User: A phenylalanine sits amid the binding site of this target, a bacterial ABC-type transport auxiliary lipoprotein component domain-containing protein.

Target sequence: MSTTNMLRKNDLTKIFFLGLIVAMLSGCFNFTKEYPEIKYYGLTQDKMLIDSLHSRDVALLLRNVEVPETYAVRSIIANVDNKSIQRYFYFRWINDFSYLATDFLESRLIEYKLFGKGVVRNSSITLPDYYLESRVIEMDIRNSTTNSDNFVKMSINFNFFKRTETTEGNKLLFSQTYDHVVKRPNNSAESIPPAVSKALSVISDFVVAEMTKYIELEAVE

Starting minibinder: MSEETKKEIDEAIEKAAELAKEFDDELKKSIIKFAKEVFGLDFDSDPEAVKEKAIELIEKYKGNPAVNAFIIAFLLLRKEKDEE

Structure prediction before any mutation:
Amino acid sequence: MSTTNMLRKNDLTKIFFLGLIVAMLSGCFNFTKEYPEIKYYGLTQDKMLIDSLHSRDVALLLRNVEVPETYAVRSIIANVDNKSIQRYFYFRWINDFSYLATDFLESRLIEYKLFGKGVVRNSSITLPDYYLESRVIEMDIRNSTTNSDNFVKMSINFNFFKRTETTEGNKLLFSQTYDHVVKRPNNSAESIPPAVSKALSVISDFVVAEMTKYIELEAVE
Amino acid sequence: MSEETKKEIDEAIEKAAELAKEFDDELKKSIIKFAKEVFGLDFDSDPEAVKEKAIELIEKYKGNPAVNAFIIAFLLLRKEKDEE
């Protein structure tokens, strides 16, 4: 009956452990918010420089974009002040860059509607009239530690062929390297995918324009 | 060169000027390089030589909107240089 002194020692101990458990639970929730997720990036189309084209009743075979082994990985790689290499851990391409660049170029060519019989990746069903081969020569993602000169430079070589029915092979219409530099607002990883997309958009428009030069010439003559 | 063709080019340049105001310096450099490598247009040639070559190209590629778009963009950039 005389067990009701103000607070029992066991009651204080229980309150202390309860407070400790609540503190630990709060810490666990905060702890999980400190691990950023890996972000994956694709390529997005940018403004087209050409309003419209005459559709031609021809098909194009688009071969996969060749990418040097340095750029063949999902890692985004930047050159810091032209002295060192920065590899991003939390920012990656969603797929191999070769596939992203090929899908980008295919979508761009389809959007222009230049090839009325279509743009195909495989010739097993559609007999192409033309072939486009491409190789990335340079993808220079440049970071400045002073944040003063951040850019992407893309350089891509294209070979455009007309199919022939001779045993001598297809006729090369042009081999051309296109360059473009896209300035970035800062050295953040998030500025890289839009800049690469912009560079590919511009270069794609240049190769489209050069292809029309050769398709149009053959049609007029 | 036909006077009608020169008038058409001048009108096309004026129409393109509003669209081209959004071109940054790097795109301007790339257009100039593209025009030289693909069309043989030398940005540093004298203004009359540039205009005569451009008229020749537009007449050669009559009805090719992609070729015309880049020749007009090149001429706009040259006009901007001459007016600075």

How does the binder meet it?

Expert: Binder Ser30, Ile31, Phe34 and Phe70 surround that residue, target Phe206, on a helix flanked by strands and a loop. Every structure and binding effect here is computed by a prediction model, not measured.

User: What does E22S+F70L do to the binder?

Expert: It is predicted to impair binding severely, leaving no reliable pose. Binder Glu22 originally forms a salt bridge with target Lys47, while Phe70 rests against target Leu49, Ile50, Phe206 and Ala209. Serine lacks the charge, and leucine may underfill that hydrophobic patch.

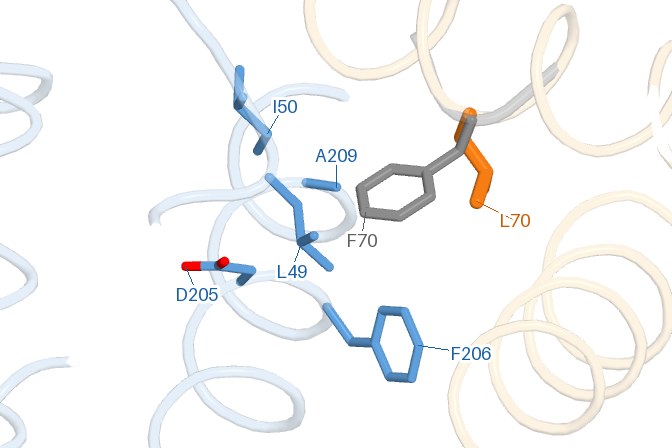
F70L overlaid on the earlier pose near target Leu49 and Phe206, with the old side chain gray, the new orange and target residues blue. Throughout, dashed lines are the polar contacts of just the one model drawn; the discussion ignores those that don't recur across predictions.

User: And L27N+F70Y?

Expert: This mutant is predicted to bind far worse, with uncertain placement. Binder Leu27 normally touches target Leu49, His180 and Val202. Asparagine changes that contact, and tyrosine may bury a hydroxyl unfavorably, but their effects are inseparable.

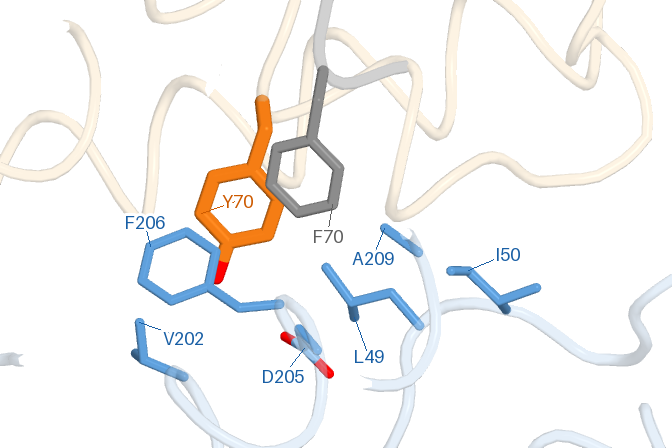
F70Y near target Leu49, Ile50 and Phe206.

User: What about F34L+K62Y?

Expert: The pair is predicted to destabilize the complex greatly, and docking becomes unreliable. Binder Lys62 has no steady contact to lose, whereas Phe34 nestles against target Tyr178, Phe206 and Ala209. Losing its aromatic face is a plausible cause.

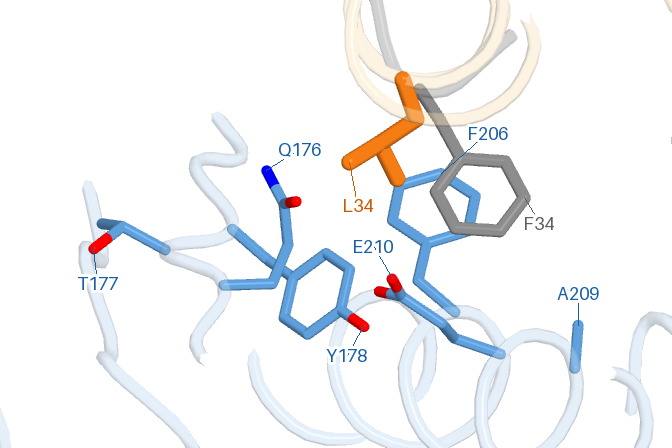
F34L overlaid on the earlier pose near target Tyr178 and Phe206.

User: How does E22A+E26V+K33L fare?

Expert: It is predicted to bind much worse, without a trustworthy pose. It removes binder Glu22's salt bridge to target Lys47 and binder Lys33's to target Asp179, and shortens Glu26, which lies against target Val181 and Lys183. Nonpolar replacements cannot supply those charge pairs.

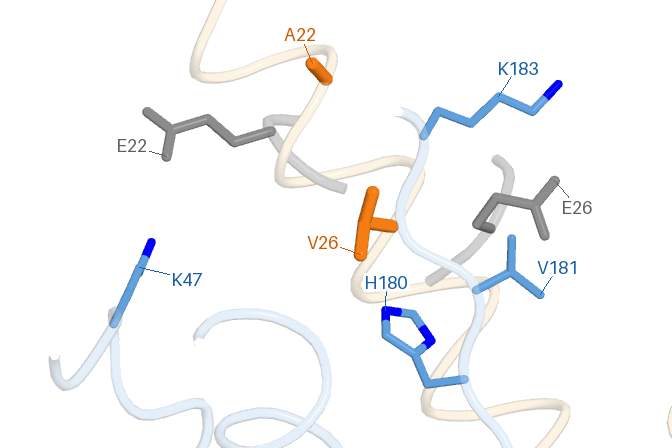
E26V and E22A overlaid on the earlier pose near target Lys47, Val181 and Lys183.

User: What happens with Y61L+A66I?

Expert: It is predicted to improve binding and becomes the best design so far. Binder Leu61 keeps tyrosine's contacts with target Lys213 and Leu217. Where Ala66 touches target Ile50, Ala209 and Thr212, Ile66 reaches target Leu53, Tyr112, Asp205, Val208 and Ala209. Fuller packing may outweigh lost hydrogen bonds to target His54 and Thr212, though neither mutation is tested alone.

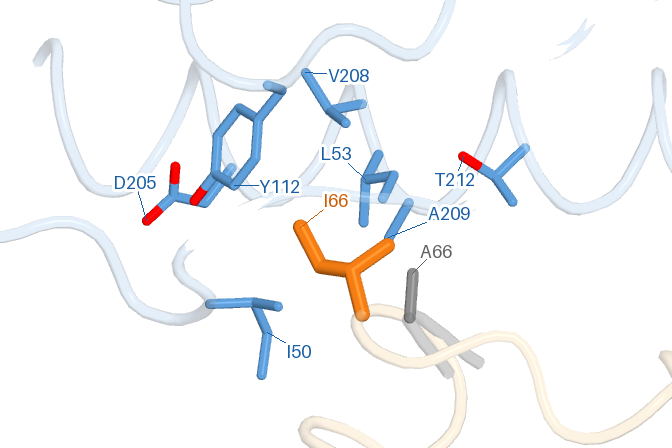
A66I among target Leu53, Tyr112, Val208 and Ala209.

User: On that background, what about E26Q+K60S+L61V+A69G?

Expert: This is predicted to impair binding sharply, with no dependable pose. Binder Lys60 and Leu61 both lean on target Leu217, so shortening them may uncover it. Binder Glu26 also loses its charge beside target Lys183, and Ala69 its methyl beside target Leu49 and Ile50.

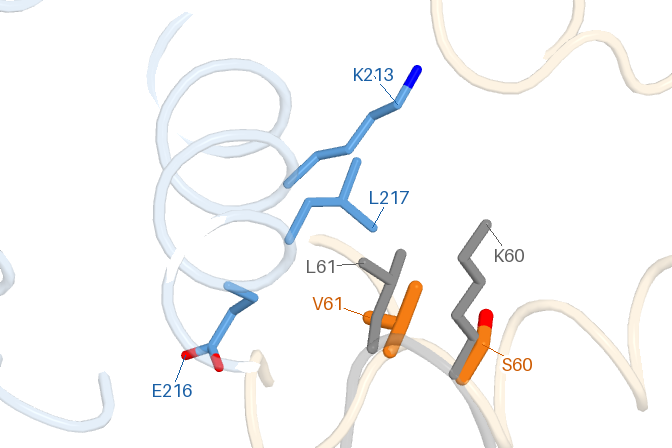
L61V and K60S overlaid on the earlier pose near target Lys213 and Leu217.

User: And L27V+V38L+F39Y+L61A?

Expert: The mutant is predicted to bind far worse, and its position is unresolved. Binder Val38, Phe39 and Leu61 all meet target Lys213, so reshaping them together may spoil that fit. Valine also shortens binder Leu27 beside target His180 and Val202.

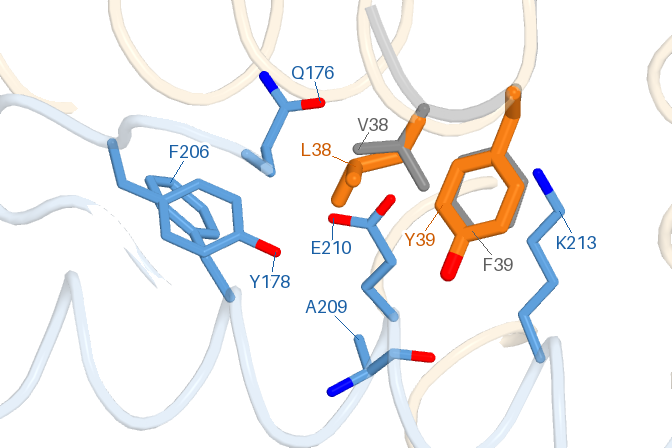
V38L and F39Y overlaid on the earlier pose near target Glu210 and Lys213.

User: What does V38I+K60D+K62L+P65V do?

Expert: It is predicted to destabilize the complex markedly, leaving the pose in doubt. Binder Pro65 fits against target Ile50 and His54, and valine lacks its rigid ring. Aspartate at binder position 60 may also cover target Leu217 poorly. No single cause stands out.

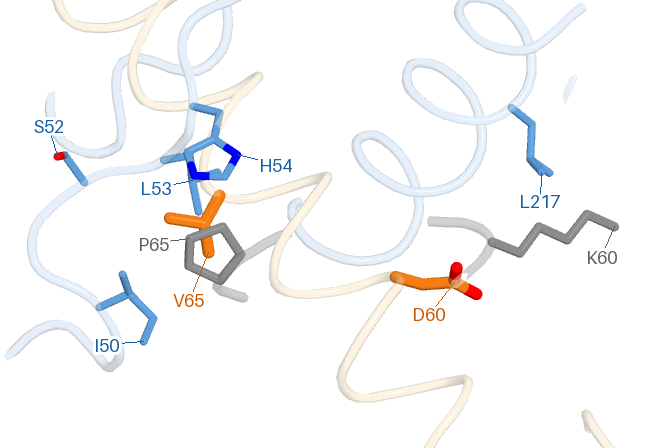
P65V and K60D overlaid on the earlier pose near target Ile50, His54 and Leu217.

User: How about L27P+S30P+F34D+V38F?

Expert: These are predicted to impair binding drastically, with no credible docking. Two prolines probably disrupt the binder's second helix, and one removes Ser30's hydrogen bond to target His180. Aspartate puts a charge where binder Phe34 meets target Tyr178 and Phe206.

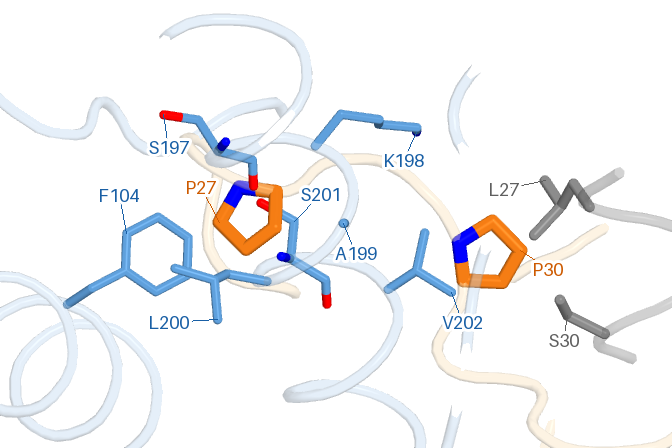
L27P and S30P overlaid on the earlier pose near target Lys198 and Val202.

User: And E26R+V38A+K62I+A69G?

Expert: This combination is predicted to bind much worse, and no pose is convincing. Arginine at binder position 26 could repel target Lys183, while alanine trims binder Val38's packing against target Glu210. Either might contribute.

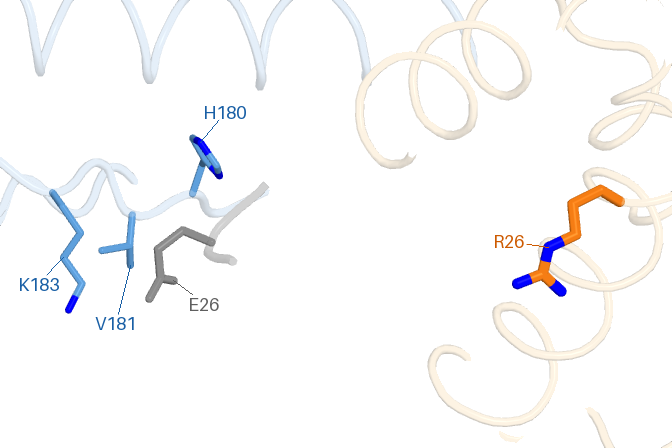
E26R overlaid on the earlier pose near target Val181 and Lys183.

User: What comes of E26L+E37R+F70K?

Expert: It is predicted to destabilize the complex severely, with doubtful placement. Lysine replaces binder Phe70 against target Leu49 and Phe206, where burying a charge is probably costly. Binder Glu37, hydrogen-bonded to target Gln176, also reverses charge.

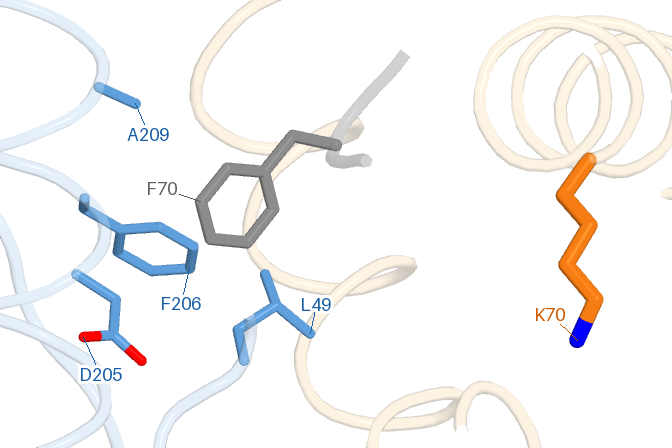
F70K overlaid on the earlier pose near target Leu49, Asp205 and Phe206.

User: What about E26W+V38A+P65E?

Expert: The mutant is predicted to bind far worse, again without a reliable pose. Tryptophan may crowd target Val181 and Lys183, alanine offers target Glu210 less surface, and glutamate replaces binder Pro65's ring beside hydrophobic target Ile50.

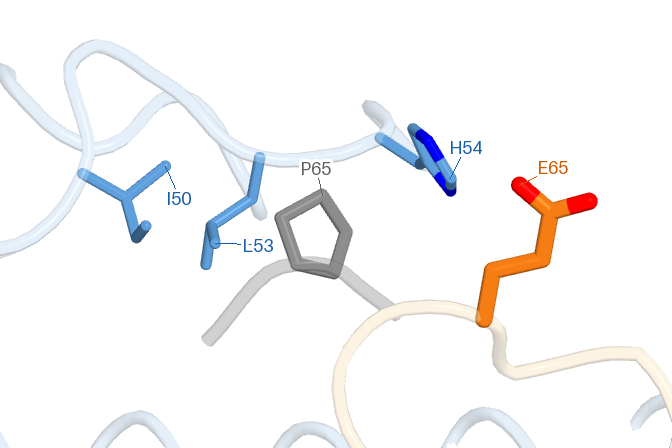
P65E overlaid on the earlier pose near target Ile50 and His54.

User: How does A16Y+L19R+A73L fare?

Expert: It is predicted to stabilize the complex and is carried forward. None of these binder positions previously holds a steady contact. Now Tyr16 lies against target Ile50 and hydrogen-bonds to target Asp51's backbone. Arg19 forms a salt bridge with Asp51 and hydrogen-bonds to target Leu49's backbone, while Leu73 grazes Ile50. The longer side chains seem to help by reaching this loop's free polar groups.

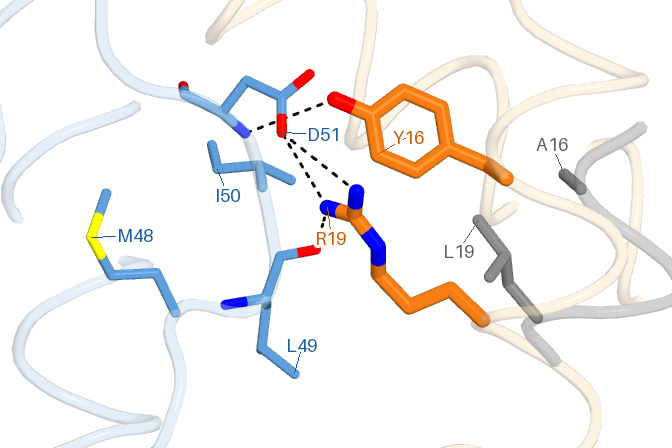
L19R and A16Y along target Met48, Leu49, Ile50 and Asp51.

User: And F23Y+K62N on top of that?

Expert: This is predicted to bind better, giving a new best design so far. Binder Tyr23 keeps phenylalanine's packing on target Leu49 and adds a hydrogen bond to its backbone, plausibly through the hydroxyl. Binder Asn62 brushes target Arg56, Glu216 and Val220, where lysine has no steady contact. Either mutation could contribute.

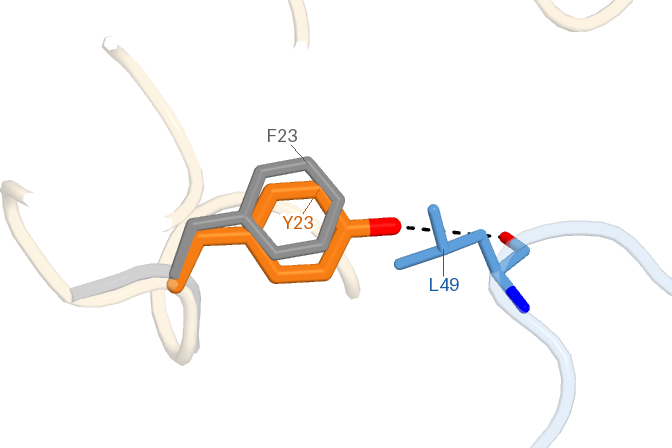
F23Y beside target Leu49.

User: What does T5I+L27D do?

Expert: It is predicted to leave binding about unchanged and is not kept. Binder position 5 stays off the interface. Binder Asp27 trades leucine's packing on target Leu49, His180 and Val202 for a hydrogen bond to His180 and a salt bridge with target Lys198. Polar partners apparently compensate, so this position need not be hydrophobic.

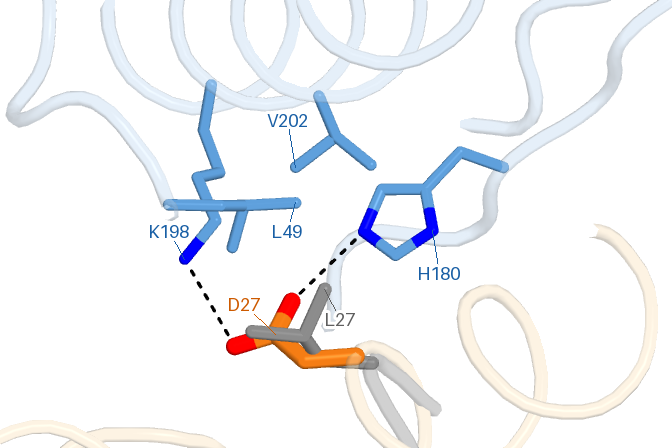
L27D near target His180, Lys198 and Val202.

User: What about V38T+A69G+I72S+R78K?

Expert: The set is predicted to improve binding and becomes the best design so far. Binder Thr38 keeps valine's contacts and adds a hydrogen bond to target Glu210, though binder Glu37 loses its bond to target Gln176. Gly69 only skims target Ile50, which alanine packs against. Binder positions 72 and 78 make no steady contact before or after.

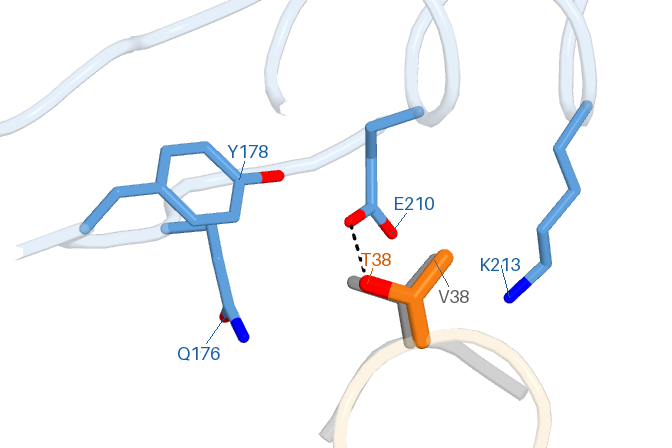
V38T near target Glu210 and Lys213.

User: And reverting with T38V+G69A?

Expert: Binding is predicted to stay about the same, so the reversal is not adopted. Binder position 38 loses its hydrogen bond to target Glu210, while Ala69 regains packing on target Ile50 and Glu37 regains its bond to target Gln176. Threonine's extra bond therefore seems dispensable, and the contacts leave the preceding gain unexplained.

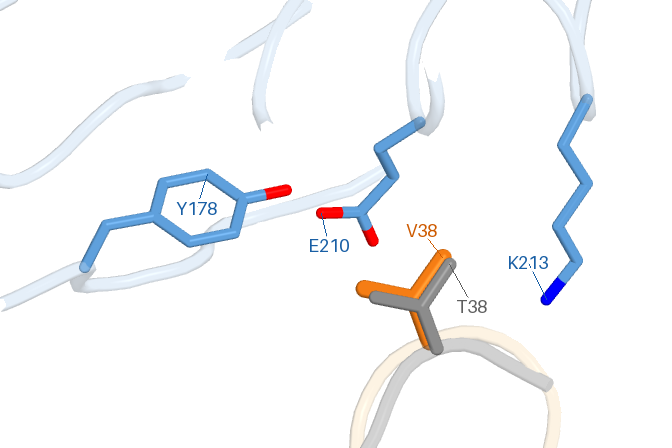
T38V near target Tyr178, Glu210 and Lys213.

User: Which design comes out best overall?

Expert: The one combining Y61L+A66I, A16Y+L19R+A73L, F23Y+K62N and V38T+A69G+I72S+R78K. It is predicted to bind far better than the start, with a confidently modelled interface.

Final sequence: MSEETKKEIDEAIEKYAERAKEYDDELKKSIIKFAKETFGLDFDSDPEAVKEKAIELIEKLNGNPIVNGFISLFLLLKKEKDEE

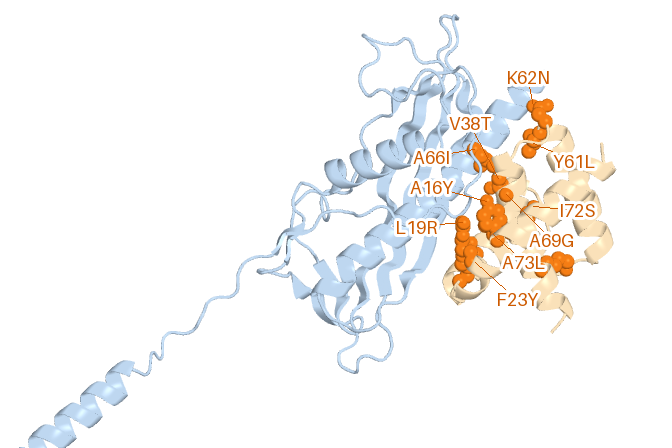
The final complex, with the target pale blue, the binder pale orange and side chains that differ from the start as orange spheres.

User: What does this target want from a binder?

Expert: The predictions favor phenylalanines at binder positions 34 and 70 around target Phe206, with Ser30 bonding to target His180 and Lys33 pairing with target Asp179. They favor aliphatic side chains at binder position 61 against target Leu217 and at 66 against target Leu53. Along target Leu49 to Asp51, they favor binder tyrosine and arginine, which can reach the backbone and Asp51's charge. Binder position 27 accepts leucine or aspartate, and 38 valine or threonine.

The predictions disfavor prolines within the second helix, buried charges near target Phe206, and replacing binder Phe34, Phe70, Glu26 or Pro65. Those warnings all come from combined mutations, so each individual residue's importance remains an inference.